The binder covers a surface of a bacterial NIPSNAP domain-containing protein made up of an exposed β-strand, the helices around it and a neighbouring loop. The strand offers backbone hydrogen bonds and aliphatic side chains, while its surroundings mix aromatic and charged residues.

Target sequence: MKYLLLTLITFSFMSFSQEEEPSRELADGVIELTTVKVKTNFLGEYLDGIEKTWVAAAKIQEELGIISGYNVYVGNDGSTVYLAMTYPSWANKGPWSEEQIAAFQEKYRATISEDDGTALSQGYEDIREIVSVELITRLVFN

The starting binder is a 63-residue minibinder: SSKYPKIEVKVEDNRIAVLLYDKDGKLKIRIYLPRETGIDSAEIKGNIVTLYKDGEPAHWIEV

Folding the sequences together gives this model.
Amino acid sequence: MKYLLLTLITFSFMSFSQEEEPSRELADGVIELTTVKVKTNFLGEYLDGIEKTWVAAAKIQEELGIISGYNVYVGNDGSTVYLAMTYPSWANKGPWSEEQIAAFQEKYRATISEDDGTALSQGYEDIREIVSVELITRLVFN
Amino acid sequence: SSKYPKIEVKVEDNRIAVLLYDKDGKLKIRIYLPRETGIDSAEIKGNIVTLYKDGEPAHWIEV
Repeated sequence: MKYLLLTLITFSFMSFSQEEEPSRELADGVIELTTVKVKTNFLGEYLDGIEKTWVAAAKIQEELGIISGYNVYVGNDGSTVYLAMTYPSWANKGPWSEEQIAAFQEKYRATISEDDGTALSQGYEDIREIVSVELITRLVFN
Repeated sequence: SSKYPKIEVKVEDNRIAVLLYDKDGKLKIRIYLPRETGIDSAEIKGNIVTLYKDGEPAHWIEV
């Protein structure tokens, strides 16, 4: 039944009047997925920290239209954190324009001082490891 | 830079892998992206990895 309903051949016969659409295609855009392993008993400290760093930065990027959304997930083992940023276009992954950089830094520094942000980021090295970053592309089925 | 002095860019069968090693040669971070990106080199400055295609900066990843 499926093989008899393979409509690609039918659409070939209609190529004069219509463009053929592939059965699936890569959408523009990317999800940056970071996998973090947090040291035993440090999950709460890590999550409190990233609220002021990673999450604060994500909110600003969303406000500026650089990302369309972000998510933080906690794995079932209680020690794995997944950080996801959704970029609507690959171009938004960088490099940013000078205006984008300046706008981001102005807003970010209004939420946290450079010294406090540096202290938190340096502290992360003692309580977590970044295992991997994966740039994930979305498939669209037509 | 000093935390990840060695970065390797590998074109694998189904993906591009950018691998960050510490000073002892231990693999610490794995960055995976589609082959279609054409990424061929990488460098790190501070905590920002810049991915390059044909000598041009293409994407940033914070680590």

All structures and binding effects here are computed, and none is measured. Each design mutates the parent sequence, meaning the best binder so far, and is compared with it. Residues belong to the binder unless marked as the target's.

## Design 1: R30K

R30 sits in the binder's third strand, where its backbone hydrogen-bonds to target V131 and V133. With R30K in place, the binder is predicted to fall far short of the parent sequence.

No reliable complex emerges. Lysine keeps both the backbone and the positive charge, so the parent's contacts do not explain the loss. Arginine's longer reach or flat guanidinium group may matter.

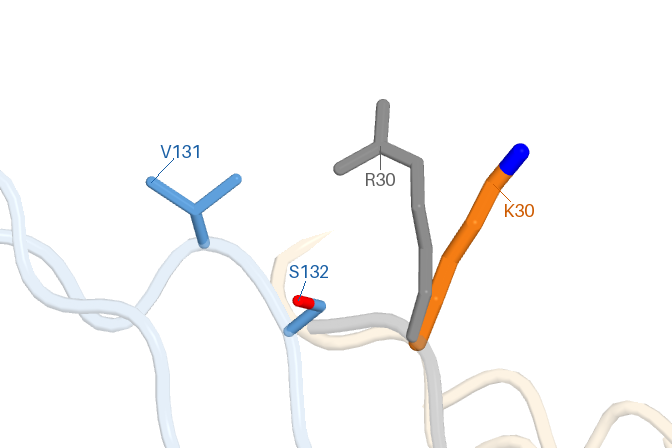
R30K near target V131 and S132, with the old side chain gray, the new one orange and target residues blue. Only one of the repeated predictions is pictured each time, with dashes for its possible hydrogen bonds; the discussion ignores those that don't recur across predictions.

## Design 2: Y32A and E62F

Y32 continues the strand pairing, with backbone bonds to target V133 and L135, while E62, in the sixth strand, only grazes target E32. If the binder undergoes Y32A and E62F, its complex is expected to form far less readily.

The binder has no well-defined placement on the target. Losing the tyrosine ring could weaken the pairing strand, but this design cannot separate the two mutations.

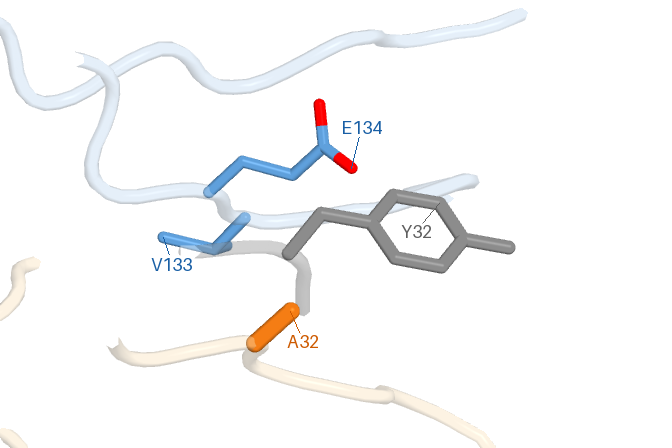
Y32A beside target V133 and E134.

## Design 3: K3H and R30L

K3, in the N-terminal loop, lies against target E125 and forms a salt bridge with it. R30 pairs with the target strand. If K3H and R30L are made, predicted binding is much poorer.

There is no dependable model of the complex. Both mutations remove positive charge near an acidic stretch of the target, and either could be responsible.

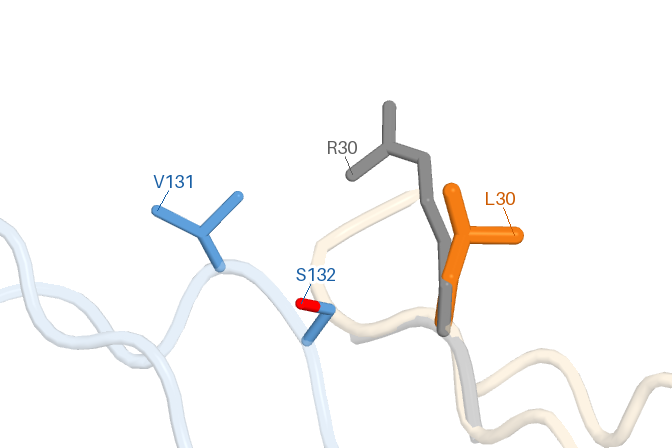
R30L near target V131 and S132.

## Design 4: E62F

Here E62, with its marginal contact to target E32, is mutated alone. With E62F, predicted binding goes up, and this design becomes the parent sequence.

F62 rests against target W96, although the salt bridge between K28 and target E129 disappears. Replacing an acid near another acid with a ring that buries nonpolar surface probably accounts for the gain. It also points to Y32A as the liability in design 2.

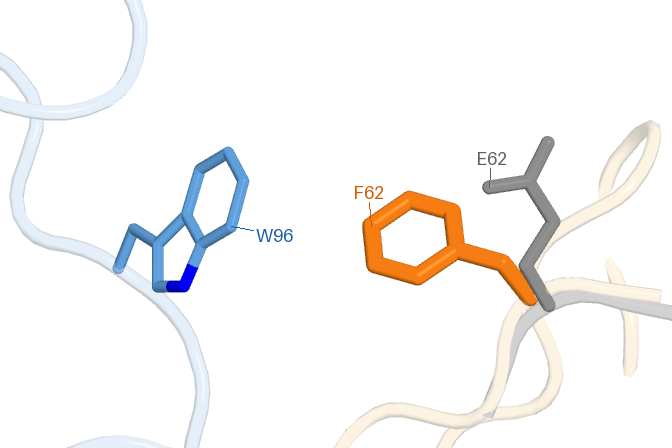
E62F beside target W96.

## Design 5: A58N

A58, in the sixth strand, brushes target G94 and P95. With A58N in place, the binder is predicted to underperform the parent sequence by a wide margin.

No credible bound arrangement is found, which such light contacts do not explain. Asparagine is often a poor strand former and may disturb the local backbone.

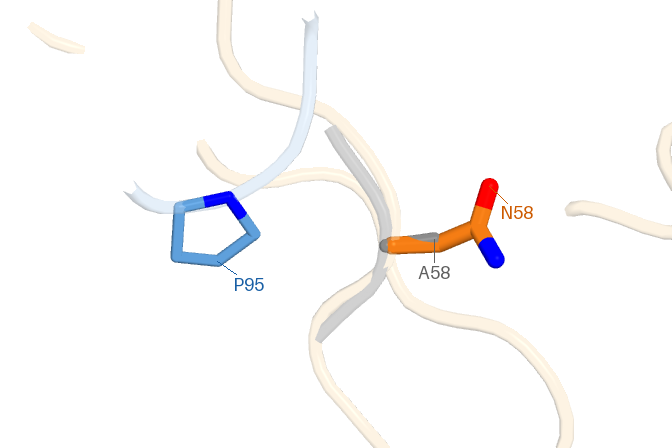
A58N near target P95, with the variant laid onto the earlier design's pose.

## Design 6: K28R and A58N

K28, in the third strand, now only skims target E129, I130 and V131, while A58 lies by target G94 and P95. If the binder undergoes K28R and A58N, its complex is expected to form much less readily.

The placement is again uncertain. A58N does this much damage alone, so we learn only that K28R does not rescue it.

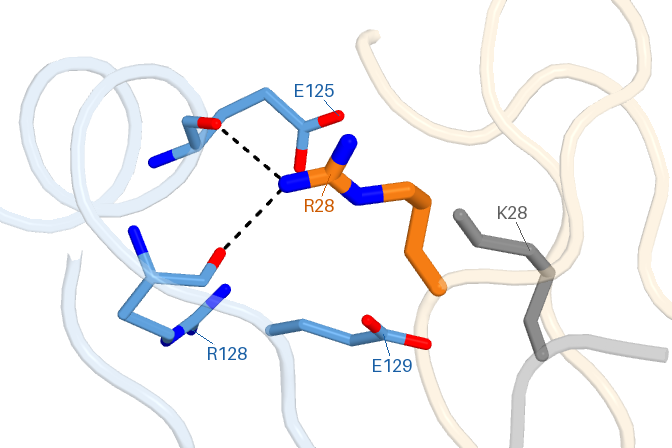
K28R near target E125, R128 and E129.

## Design 7: E36A and W60E

E36 is a loop residue without a persistent target contact. W60, in the sixth strand, hydrogen-bonds to target K93 and nestles against target P95, W96 and I101. If E36A and W60E are made, binding is predicted to be far poorer.

The complex cannot be modelled reliably. W60E is the likelier cause, since it puts a charge against a nonpolar patch, but it is not tested alone.

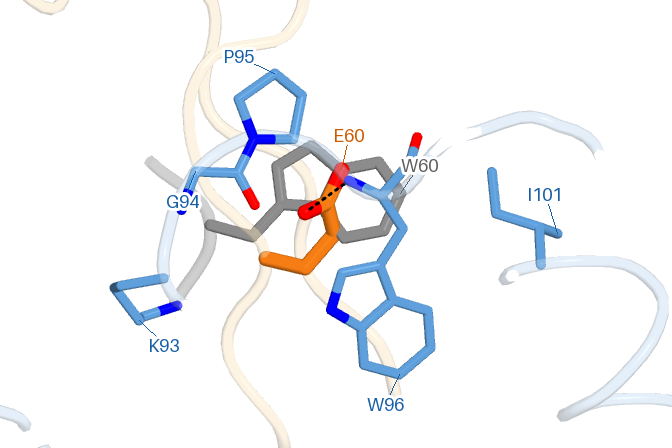
W60E among target K93, G94, P95, W96 and I101.

## Design 8: H59M and W60F

H59 leans on target W90 and K93, and its neighbour W60 covers target P95, W96 and I101. With H59M and W60F, computed binding stays about level, and the parent sequence is kept.

The binder shifts. M59 contacts target K93, while F60 keeps a hydrogen bond to that residue and still meets target W96 and I101. Y4 gains a hydrogen bond to target R128, but Y32 loses its backbone bond to target L135, and D22 comes near the like-charged target E125. Gains and losses may cancel.

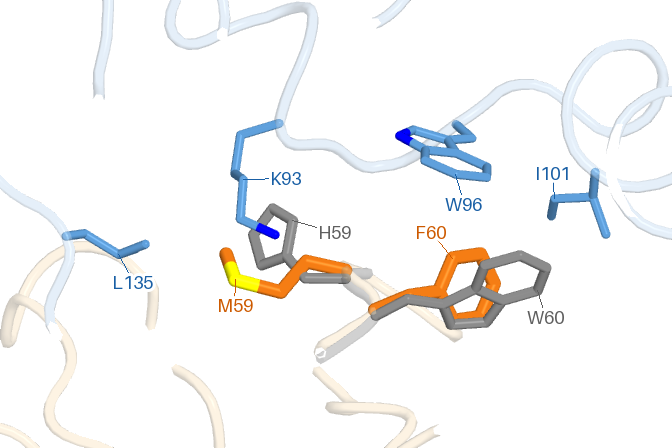
W60F and H59M with target K93, W96, I101 and L135, the old binder laid onto the new pose.

## Design 9: D22N and K28R

D22 lies in a loop with no lasting target contact, and K28 sits loosely by target E129 to V131. With D22N and K28R in place, the binder is predicted to outbind the parent sequence, and both mutations are carried forward.

The binder repositions, and N22 hydrogen-bonds to target E125. R28 forms a salt bridge with target E125, lies along target E129, bonds to the backbone of target E125 and R128, and pairs with target I130. K3 switches its salt bridge to target D126. Removing an acid and adding a versatile hydrogen-bond donor both plausibly suit this acidic patch, though their shares are unknown.

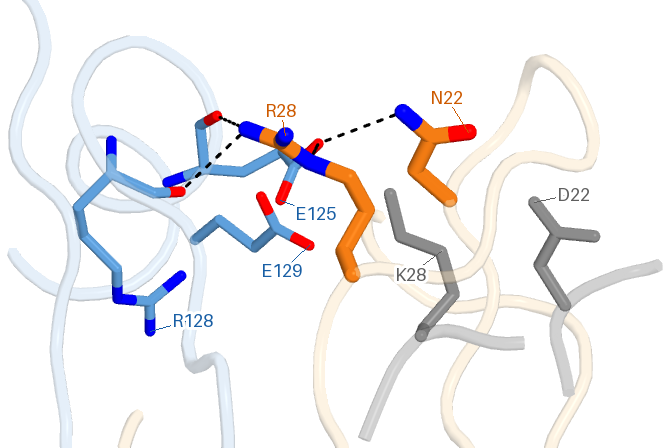
K28R and D22N with target E125, R128 and E129.

## Design 10: L27P and R28K

L27, in the loop before the third strand, glances off target E129, while R28 holds its network around target E125. If the binder undergoes L27P and R28K, its complex is expected to form far less readily.

P27 makes no stable contact, and K28 only grazes target E129 and I130. The salt bridge between K45 and target E114 also goes. Proline may distort the strand entrance, lysine may be unable to sustain arginine's network, or both.

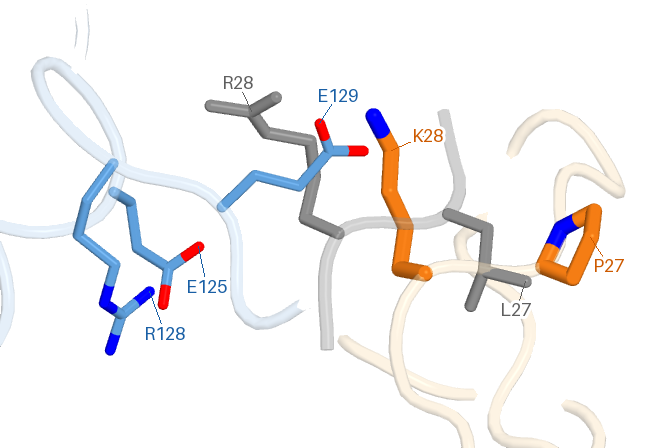
R28K and L27P near target E125, R128 and E129.

## Design 11: H59M

In the current parent, H59 hydrogen-bonds to the backbone of target K93 and touches target K93 and G94. If H59M is made, binding is predicted to be better, and this becomes the parent sequence.

M59 gives up the hydrogen bond and settles against target K93 and L135, while N47 loses contact with target T53 and Y108. A flexible, nonpolar side chain probably fits well between the leucine and the lysine's aliphatic stem. In design 8, W60F or the different parent may have hidden this benefit.

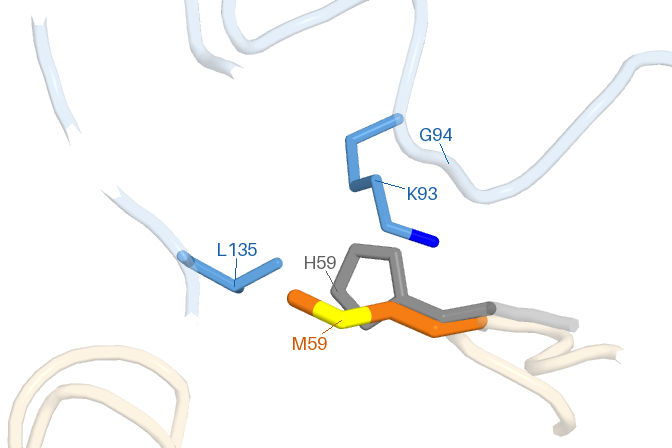
H59M with target K93, G94 and L135.

## Design 12: K3G and I61R

K3 contacts target Q122 and E125 and forms a salt bridge with target D126. I61, in the sixth strand, rests on target E32 and V133. With K3G and I61R, predicted binding drops sharply.

No convincing complex results. Glycine removes a charge pair, and arginine puts a long, charged side chain where a compact hydrophobic one sat. Either could explain the drop.

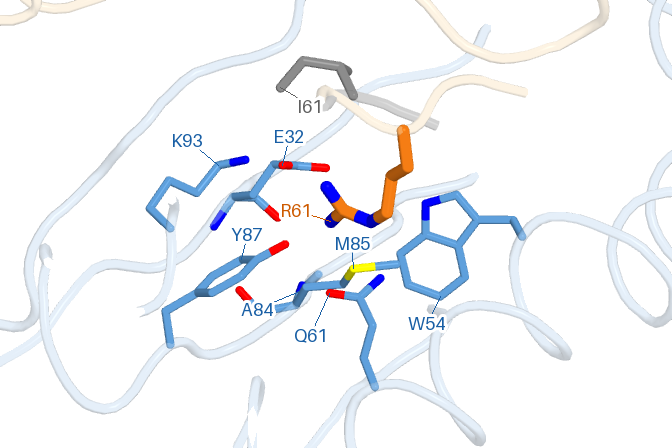
I61R among target residues including E32, W54, M85 and K93, with the variant laid onto the earlier design's pose.

## Design 13: I29S

I29, in the third strand, sits against target I130. With I29S in place, the binder is predicted to trail far behind the parent sequence.

The binder finds no trustworthy placement. Small, polar serine probably sacrifices both the hydrophobic contact and isoleucine's strong preference for strands.

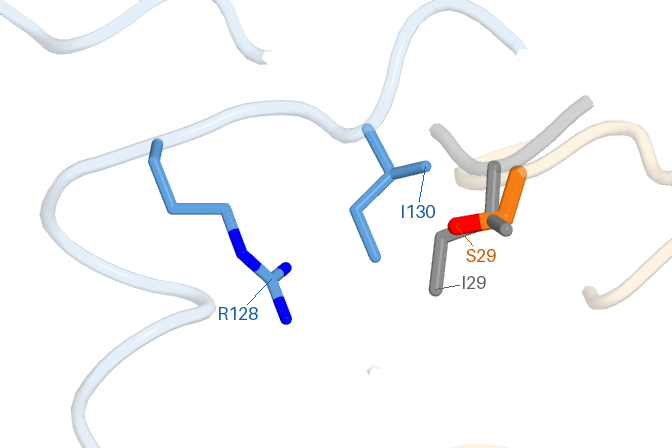
I29S near target R128 and I130.

## Design 14: N47Q and V63T

N47, in a loop, touches target S121 and bonds to it through the backbone. The C-terminal V63 lightly meets target Y124, R128 and I130. If the binder undergoes N47Q and V63T, its complex is expected to form about as readily, so neither is kept.

Q47 retains its bond and reaches target Y108, while T63 makes a backbone hydrogen bond to target R128 and lies on target I130. These new polar contacts may only replace bonds to water.

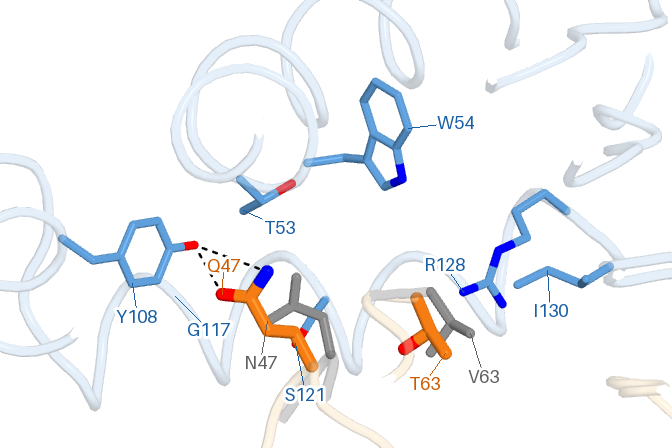
N47Q and V63T with target residues including Y108, S121, R128 and I130.

## Design 15: N22R

N22 hydrogen-bonds to target E125 from its loop. If N22R is made, predicted binding is much poorer.

R22 bonds to the backbone of target E125 and forms a salt bridge with target D126. However, K3 and R28 no longer rest against target E125, and Y4 loses its hydrogen bond to target R128. Another long, positive side chain may crowd those already serving this patch, costing more than its salt bridge earns.

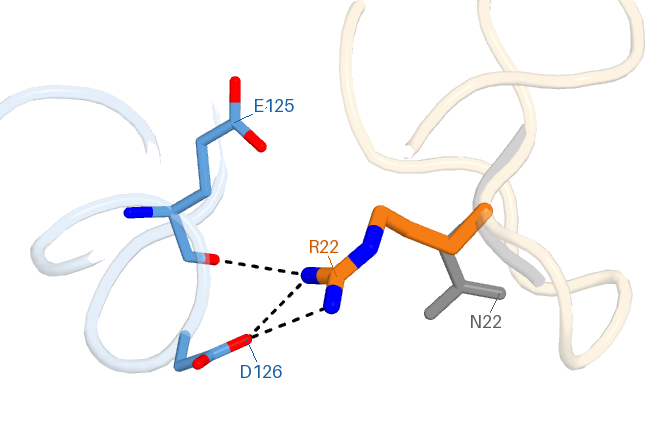
N22R beside target E125 and D126.

## Design 16: R28K and M59F

R28 engages target E125 and R128 to I130, and M59 lies against target K93 and L135. With R28K and M59F, predicted binding goes down, and the parent sequence stays.

K28 keeps its backbone pairing and some contact with target E125, but lacks the salt bridge and the bond to target R128. F59 has the same partners as methionine, though P34 leaves target W90. The thinner network at position 28 is a plausible cause, but the stiffer ring at 59 could contribute.

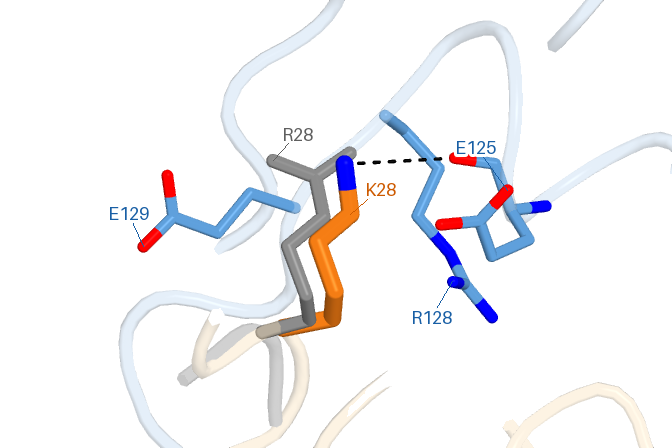
R28K near target E125, R128 and E129.

## Design 17: A58R

A58 lies at the fringe of target K93, G94 and P95. With A58R in place, the binder is predicted to roughly match the parent sequence, which is retained.

R58 rests on target P95 with no evident gain. Since this larger residue is tolerated, size alone is unlikely to explain the result with A58N.

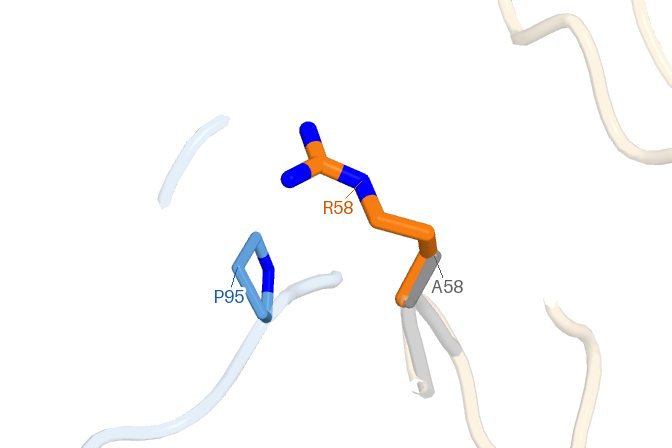
A58R beside target P95.

## What the predictions favor

The best binder is design 11, which carries D22N, K28R, H59M and E62F and is predicted to bind far better than the starting one.

Its sequence is: SSKYPKIEVKVEDNRIAVLLYNKDGKLRIRIYLPRETGIDSAEIKGNIVTLYKDGEPAMWIFV

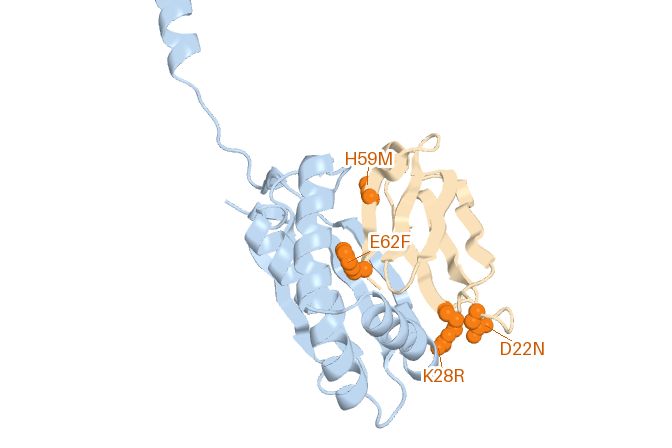
The whole final complex, with the target pale blue, the binder pale orange and the side chains that differ from the start as orange spheres.

The predictions favor a binder strand, positions 28 to 32, paired with target I130 to V133. Keep hydrophobic I29 and I31, aromatic Y32, and R30, which in the final model forms a salt bridge with target E129. Serine at 29 and even lysine at 30 are strongly disfavored.

At the acidic patch around target E125 and D126, the models prefer K3, Y4 and R28 together with a small, neutral hydrogen-bond donor at 22. Avoid arginine at 22 and asparagine at 58.

Positions 59 to 62 are best kept nonpolar. The models favor flexible methionine at 59 against target K93 and L135, an aromatic at 60 against target W96 and I101, isoleucine at 61 against target V133, and phenylalanine at 62, which ends up against target A57 and F104. Designs with a charge at 60 or 61 fare poorly, although each carries a second mutation. Extra contacts at 47, 58 and 63 bring no predicted gain.